Reading a nanobody interface on Stage V sporulation protein S

The nanobody covers a patch of beta strands on bacterial Stage V sporulation protein S, where greasy and polar side chains lie close together. Computation, not measurement, supplies every structure and every verdict on whether a mutation helps, hurts or leaves binding alone.

Target: MDLIKVSATSRTSAVAGAIAGIFRERQSVNVQAIGASAVNQAVKALALARNYLAEDGYDVVGIPEFVDVEIDGNIRTAIRITVVQR

Starting nanobody: QVQLQESGGGLVQAGGSLRLSCAASGRTFILTAMGWFRQAPGKEREFVAAVSFLTNNTYYADSVKGRFTISRDNAKNTVFLQMNSLKPEDTAVYYCAGKEDFDRGLIDANFDYWGKGTQVTVSS

The two are predicted to dock like this:
């Protein structure tokens, strides 16, 4: 499953476009963020992507969960949102 | 806001086993992880093991993998360290640590709450 990593400085419209594009092709995508600011951008992007995908006839939802990732020899906990059609 | 109390330390022969316990009290619901660190005389405090309360994953220092096991009793807010096949090199003060922020790392000593430590001495 494709993974979009979102940072605190990611632009919401760019992330939303990526979510929608991947979803149109594969009907699923993961969105991942570490930290409060990045998670905020990821959720906003998903809200925009829902509008884009609704125009195509998709009704998508995001399912959040905690996942551990290794960064620079340490373990950080990220939020991963799985985007699927309901 | 969280207090940590270690127990179970002591003197043991090389090849023996000990089980350490760490009881958390106070506002324990804020904890996202707990772990064990150790410090031998003249050395820096080093990571031993940790468990994430968010993912239930466990992590170990290379020096203890296969010999030590971290586990948790959710009902009692208690974390255990089962130490098997002990070596003289494992001699140290062992500290329980607790963490409320999940954005920082689990393997370094950036934990928020610390116990007073319990001595483990492994004789040859």
């Amino acid at each position: 499953m494709d993974l979009i990593k979102v940072s605190a400085t990611s632009r919401t419209s760019a992330v939303a476009g990526a979510i929608a594009g991947i979803f149109r092709e594969r009907q699923s995508v993961n969105v991942q963020a570490i930290g409060a600011s990045a998670v905020n951008q990821a959720v906003k992007a998903l809200a925009l992507a829902r509008n884009y995908l609704a125009e195509d006839g998709y009704d998508v939802v995001g399912i959040p969960e905690f996942v551990d990732v290794e960064i620079d020899g340490n373990i950080r906990t990220a939020i991963r949102i799985t985007v699927v059609q309901r | 806001q969280v207090q940590l109390q270690e127990s179970g330390g002591g003197l043991v022969q090389a090849g023996g086993s000990l089980r350490l316990s760490c009881a958390a009290s106070g506002r324990t619901f804020i904890l996202t992880a707990m772990g064990w660190f150790r410090q031998a005389p003249g050395k820096e405090r080093e990571f031993v093991a940790a468990v994430s309360f968010l993912t239930n994953n466990t992590y170990y220092a290379d020096s203890v993998k296969g010999r030590f096991t971290i586990s948790r009793d959710n009902a009692k807010n208690t974390v255990f360290l089962q130490m098997n096949s002990l070596k003289p090199e494992d001699t140290a003060v062992y500290y329980c640590a607790g963490k409320e922020d999940f954005d920082r790392g689990l393997i370094d000593a950036n934990f928020d709450y610390w116990g007073k430590g319990t001595q483990v001495t492994v004789s040859s």

Numbering runs sequentially along each chain, not by an antibody scheme. Every mutation is made in the current lead, initially the starting nanobody, and judged against it. Residues belong to the nanobody unless labelled as the target's.

1. Q: Y59 in CDR2 hydrogen-bonds to target D68 and packs against target D68 and I75, while R104 in CDR3 grazes target I75 and R76. What does Y59N+R104M do? A: Predicted binding is much weaker, and no reliable pose emerges. Losing the ring that covers target I75 is a plausible cause, though the mutations cannot be separated.

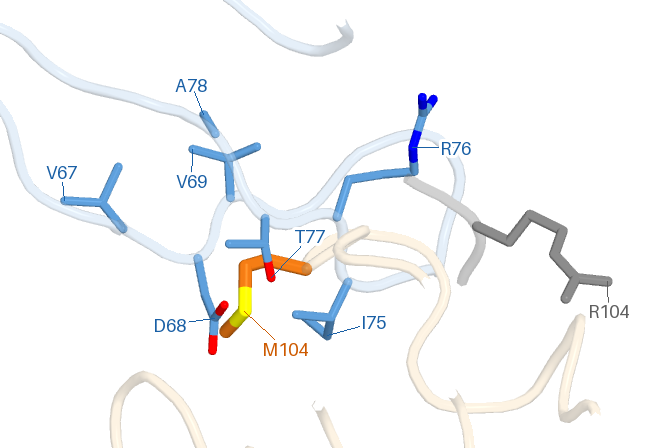
R104M, laid onto the earlier pose near target I75 and R76, with the old side chain gray, the new orange and the target blue. Throughout, dashed lines are the polar contacts of just the one model drawn; only those that persist from model to model count as bonds in the text.

2. Q: F102 in CDR3 rests against target F66 and T77, and Y59 against target D68 and I75. How does Y59Q+F102H fare? A: It brings a large predicted loss, with no dependable placement. Both replacements are more polar and probably suit these greasy contacts poorly.

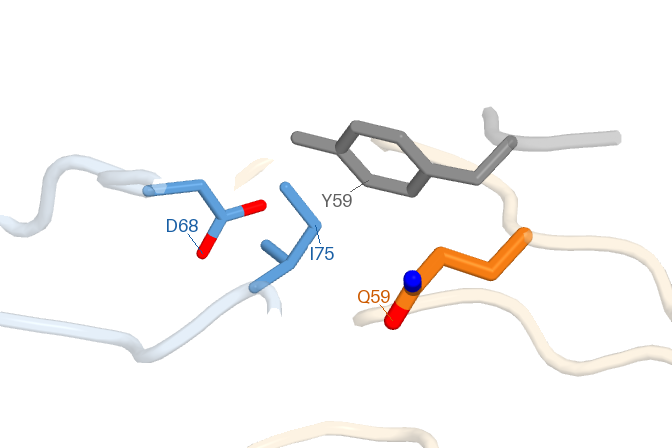
Y59Q beside target D68 and I75.

3. Q: In CDR2, L54 touches target F66, while T55 lies along target F66, V67 and D68 and hydrogen-bonds to the last. What follows from L54Y+T55L? A: The pair is predicted to be strongly deleterious, leaving the pose uncertain. Leucine cannot make threonine's hydrogen bond, and either larger side chain may crowd the strand.

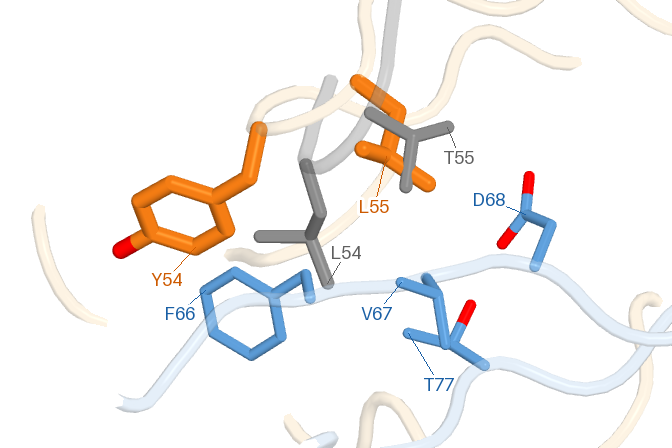
L54Y and T55L near target F66, V67 and D68.

4. Q: G105 in CDR3 only brushes target N74, I75 and R76, and F102 meets target F66 and T77. What about F102V+G105I? A: Predicted binding is far weaker, without a trustworthy pose. Valine may be too short to replace the ring, or branched isoleucine may strain the loop.

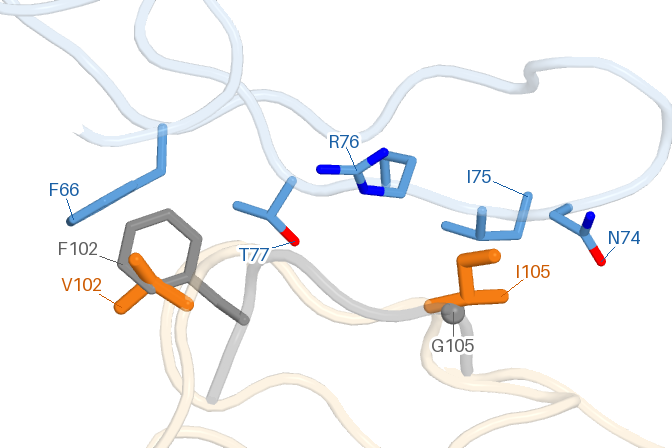
F102V and G105I with target F66, N74, I75 and T77.

5. Q: Y59 bonds to target D68 and covers target I75, while G105 makes only glancing contact. How does Y59W+G105S compare? A: There is a predicted loss. W59 keeps the packing without the hydrogen bond. S105 bonds to target N74, but L106 and I107 lose their backbone bonds to that residue. A rearranged loop or tryptophan's bulk could be responsible.

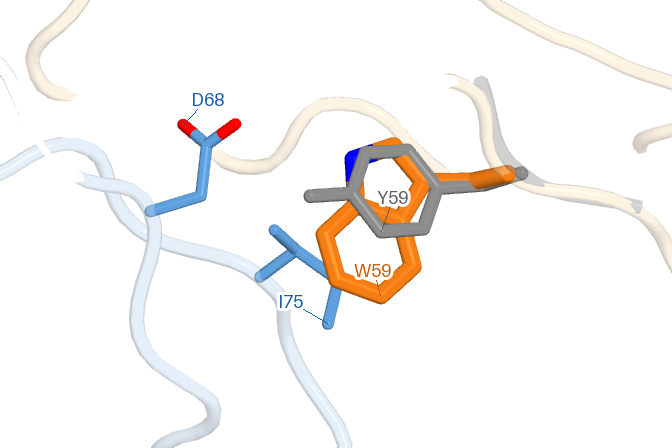
Y59W beside target D68 and I75.

6. Q: L54 leans on target F66, and Y59 on target D68 and I75. What is the effect of L54V+Y59Q? A: A large predicted loss, with no credible pose. Every variant so far that removes the ring at 59 fares this way, suggesting it matters, although valine also shortens the reach toward target F66.

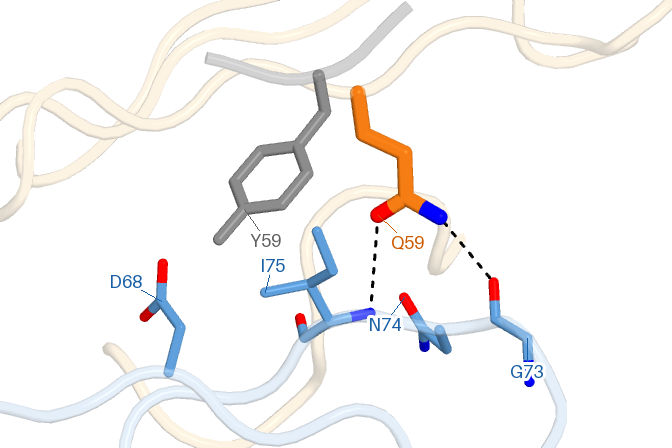
Y59Q with target D68, N74 and I75.

7. Q: F102 contacts target F66 and T77, and R104 skims target I75 and R76. What does F102W+R104S do? A: Predicted binding is stronger, and this becomes the current lead. W102 keeps the old contacts and adds target G35, V39, A78 and I79, reaching a neighboring loop and helix. S104 remains peripheral, and L106 loses its backbone bonds and packing. The larger ring probably buries more nonpolar surface, though removing a positive charge near target R76 may also help.

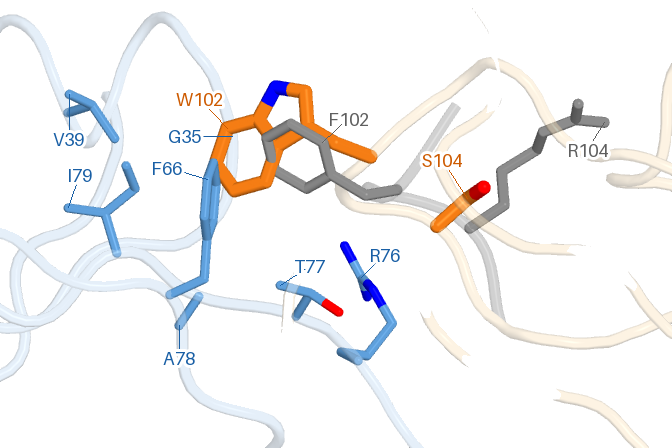
F102W and R104S with target G35, V39, F66, R76 and I79.

8. Q: T55 hydrogen-bonds to target D68, and W102 spans the patch from target F66 to V39. How does T55I+W102L fare? A: It is predicted to be highly deleterious, and the placement becomes unreliable. Isoleucine lacks the hydroxyl and leucine the broad ring, so either could explain it.

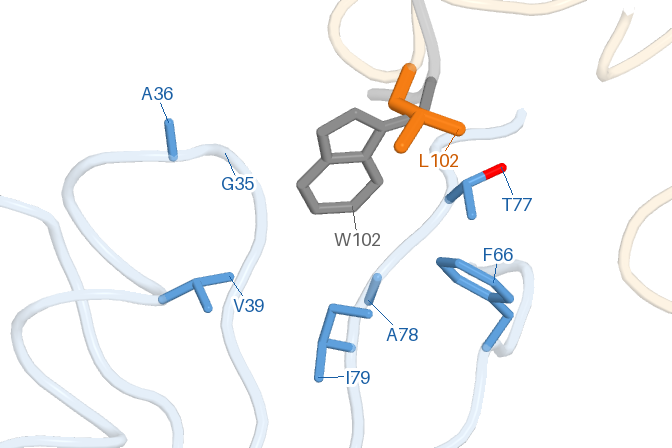
W102L among target G35, V39, F66 and I79.

9. Q: G105 now grazes target I75 and R76, and L106 lightly touches target I75. What comes of G105R+L106F? A: Predicted binding is weaker. R105 packs against target N74, but F106 finds no lasting contact. Arginine may be unwelcome near the positive target R76, or phenylalanine may fit the loop poorly.

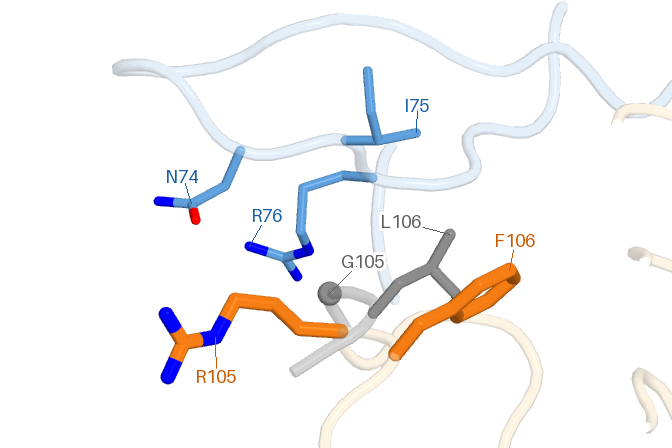
G105R and L106F near target N74, I75 and R76.

10. Q: S52 in CDR2 just reaches target D68, while A109 in CDR3 has no regular partner. What does S52N+A109E change? A: The pair is predicted to be roughly neutral and is not kept. N52 hydrogen-bonds to target D68 and T77, and E109 stays off the interface. The new bonds may merely replace bonds to water.

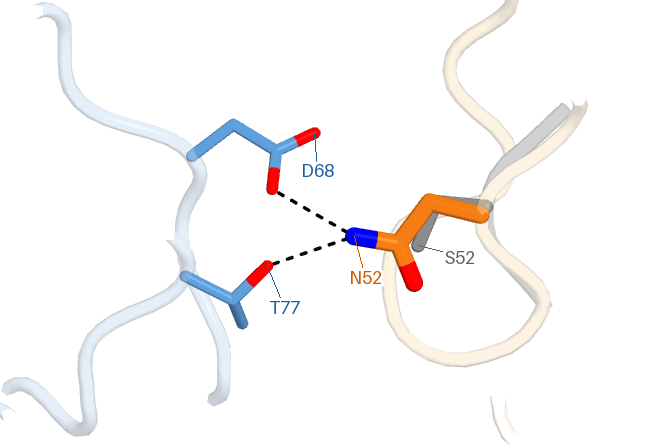
S52N beside target D68 and T77.

11. Q: Neither I30 in CDR1 nor D108 in CDR3 steadily touches the target in the current lead. What about I30S+D108A? A: Predicted binding is about the same, so the lead stands. Neither replacement gains a contact, which fits positions outside this interface.

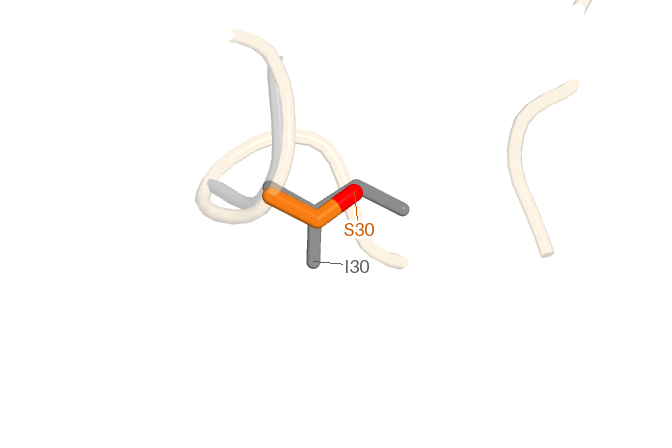
I30S, with no target residue close enough to draw.

12. Q: S104 and G105 both brush target I75 and R76. How does S104T+G105E compare? A: A predicted gain makes it the current lead. T104 still only grazes the surface, while E105 packs against target N74 and R76. L106 recovers its packing and backbone-to-backbone bond with target I75. Glutamate may complement the charge of target R76, and both mutations may steady the loop.

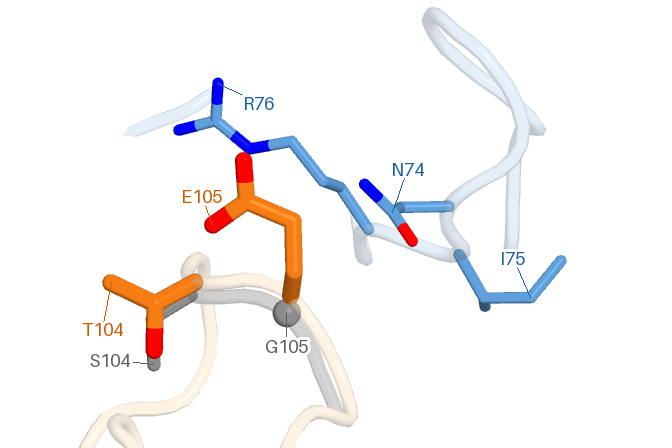
S104T and G105E near target N74, I75 and R76.

13. Q: E105 lies against target N74 and R76, and S52 scarcely meets target D68. What does S52N+E105G do? A: Predicted binding is weaker. N52 again bonds to target D68 and T77, but G105 makes little contact and L106 loses its hold on target I75. Since the earlier variant with N52 is neutral, losing glutamate is the likelier cause.

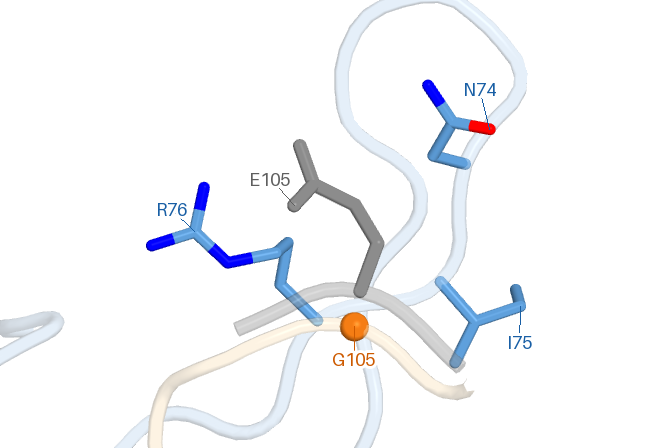
E105G near target N74, I75 and R76.

14. Q: T104 skims target I75 and R76, and S52 skims target D68. What follows from S52N+T104S? A: The pair is predicted to be deleterious. N52 makes the same bonds and S104 remains marginal, yet L106 again lets go of target I75. Threonine's branch may help shape the loop, although N52 is present in both variants that undo this contact.

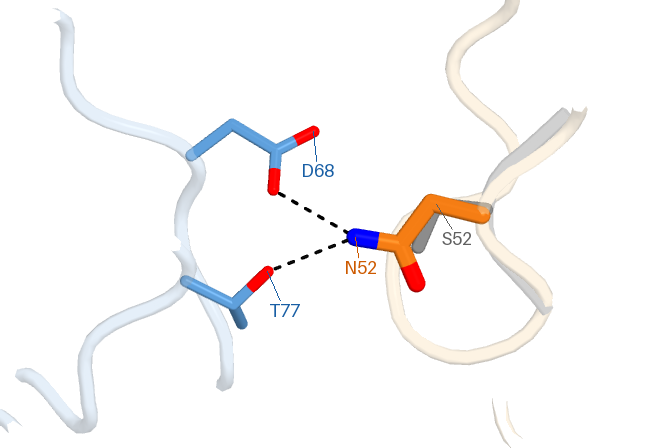
S52N with target D68 and T77.

15. Q: Y59 hydrogen-bonds to target D68 and packs against target D68 and I75, while D101 in CDR3 has no steady contact. How does Y59F+D101R fare? A: Predicted binding is stronger, and this becomes the current lead. F59 keeps the packing without the hydrogen bond, so the hydroxyl appears dispensable. R101 gains no lasting partner. The contacts do not explain the improvement, and neither mutation can take sole credit.

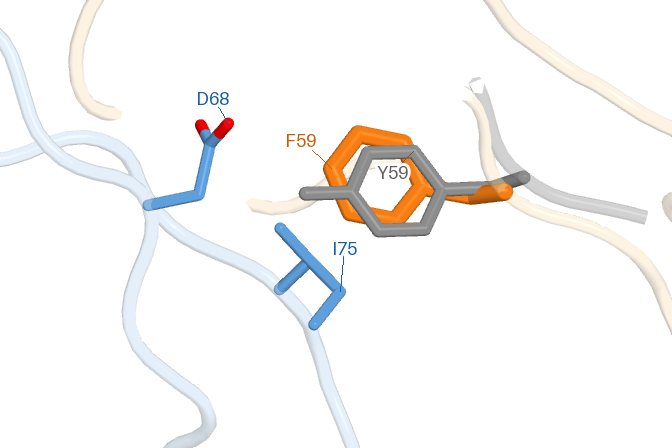
Y59F beside target D68 and I75.

16. Q: K99 in CDR3 makes no regular target contact, whereas W102 covers the patch around target V39, F66 and I79. What is the effect of K99A+W102F? A: A large predicted loss, with no reliable pose. The smaller ring probably gives up packing. However, the starting nanobody docks with F102, so K99 may also matter, perhaps by supporting the loop.

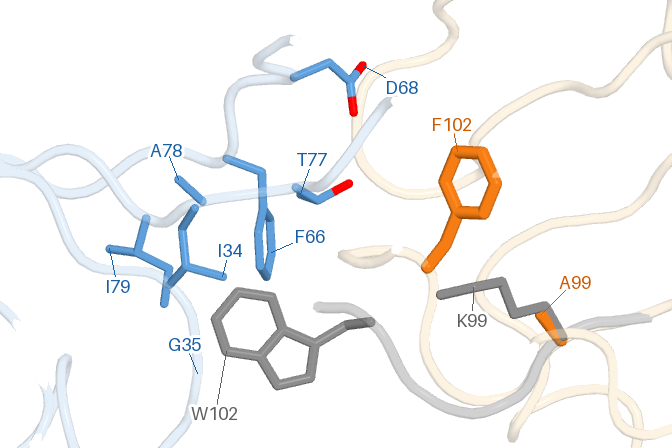
K99A and W102F, laid onto the earlier pose near target G35, F66 and I79.

17. Q: L54 touches target F66, and F59 lies over target D68 and I75. What does L54V+F59G do? A: Predicted binding is far weaker, and the pose is uncertain. Glycine removes the ring entirely, a likely cause, but both variants containing V54 also lack that ring, so valine's share is unknown.

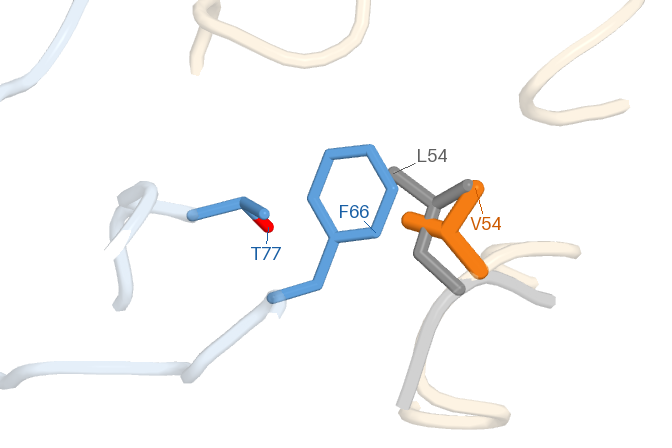
L54V near target F66 and T77.

The best design is variant 15, carrying Y59F+D101R+F102W+R104T+G105E. Its modelled interface is confident, and its predicted binding is much stronger than at the start.

Final nanobody: QVQLQESGGGLVQAGGSLRLSCAASGRTFILTAMGWFRQAPGKEREFVAAVSFLTNNTFYADSVKGRFTISRDNAKNTVFLQMNSLKPEDTAVYYCAGKERWDTELIDANFDYWGKGTQVTVSS

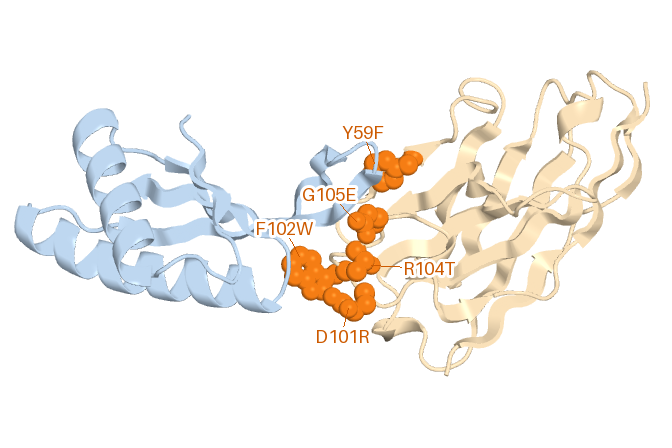
The whole final complex, with the target pale blue, the nanobody pale orange and side chains that differ from the start as orange spheres.

The predictions favor a large aromatic at 102, with tryptophan reaching from target F66 and T77 to G35, V39, A78 and I79. In CDR2 they favor a phenylalanine-sized ring at 59 over target D68 and I75, L54 against target F66, and small polar T55 and N57 bonding to target D68. In CDR3, the backbone of D103 bonds to target R76, while T104 and acidic E105 appear to help L106 pair with target I75.

The predictions disfavor variants that remove the ring at 59, shrink 102, put a greasy side chain at 55 or place arginine at 105 alongside phenylalanine at 106, though each rests on paired mutations. Extra hydrogen bonds from position 52 bring no predicted gain, so this surface seems to reward aromatic packing and a well-shaped loop more than added polar contacts.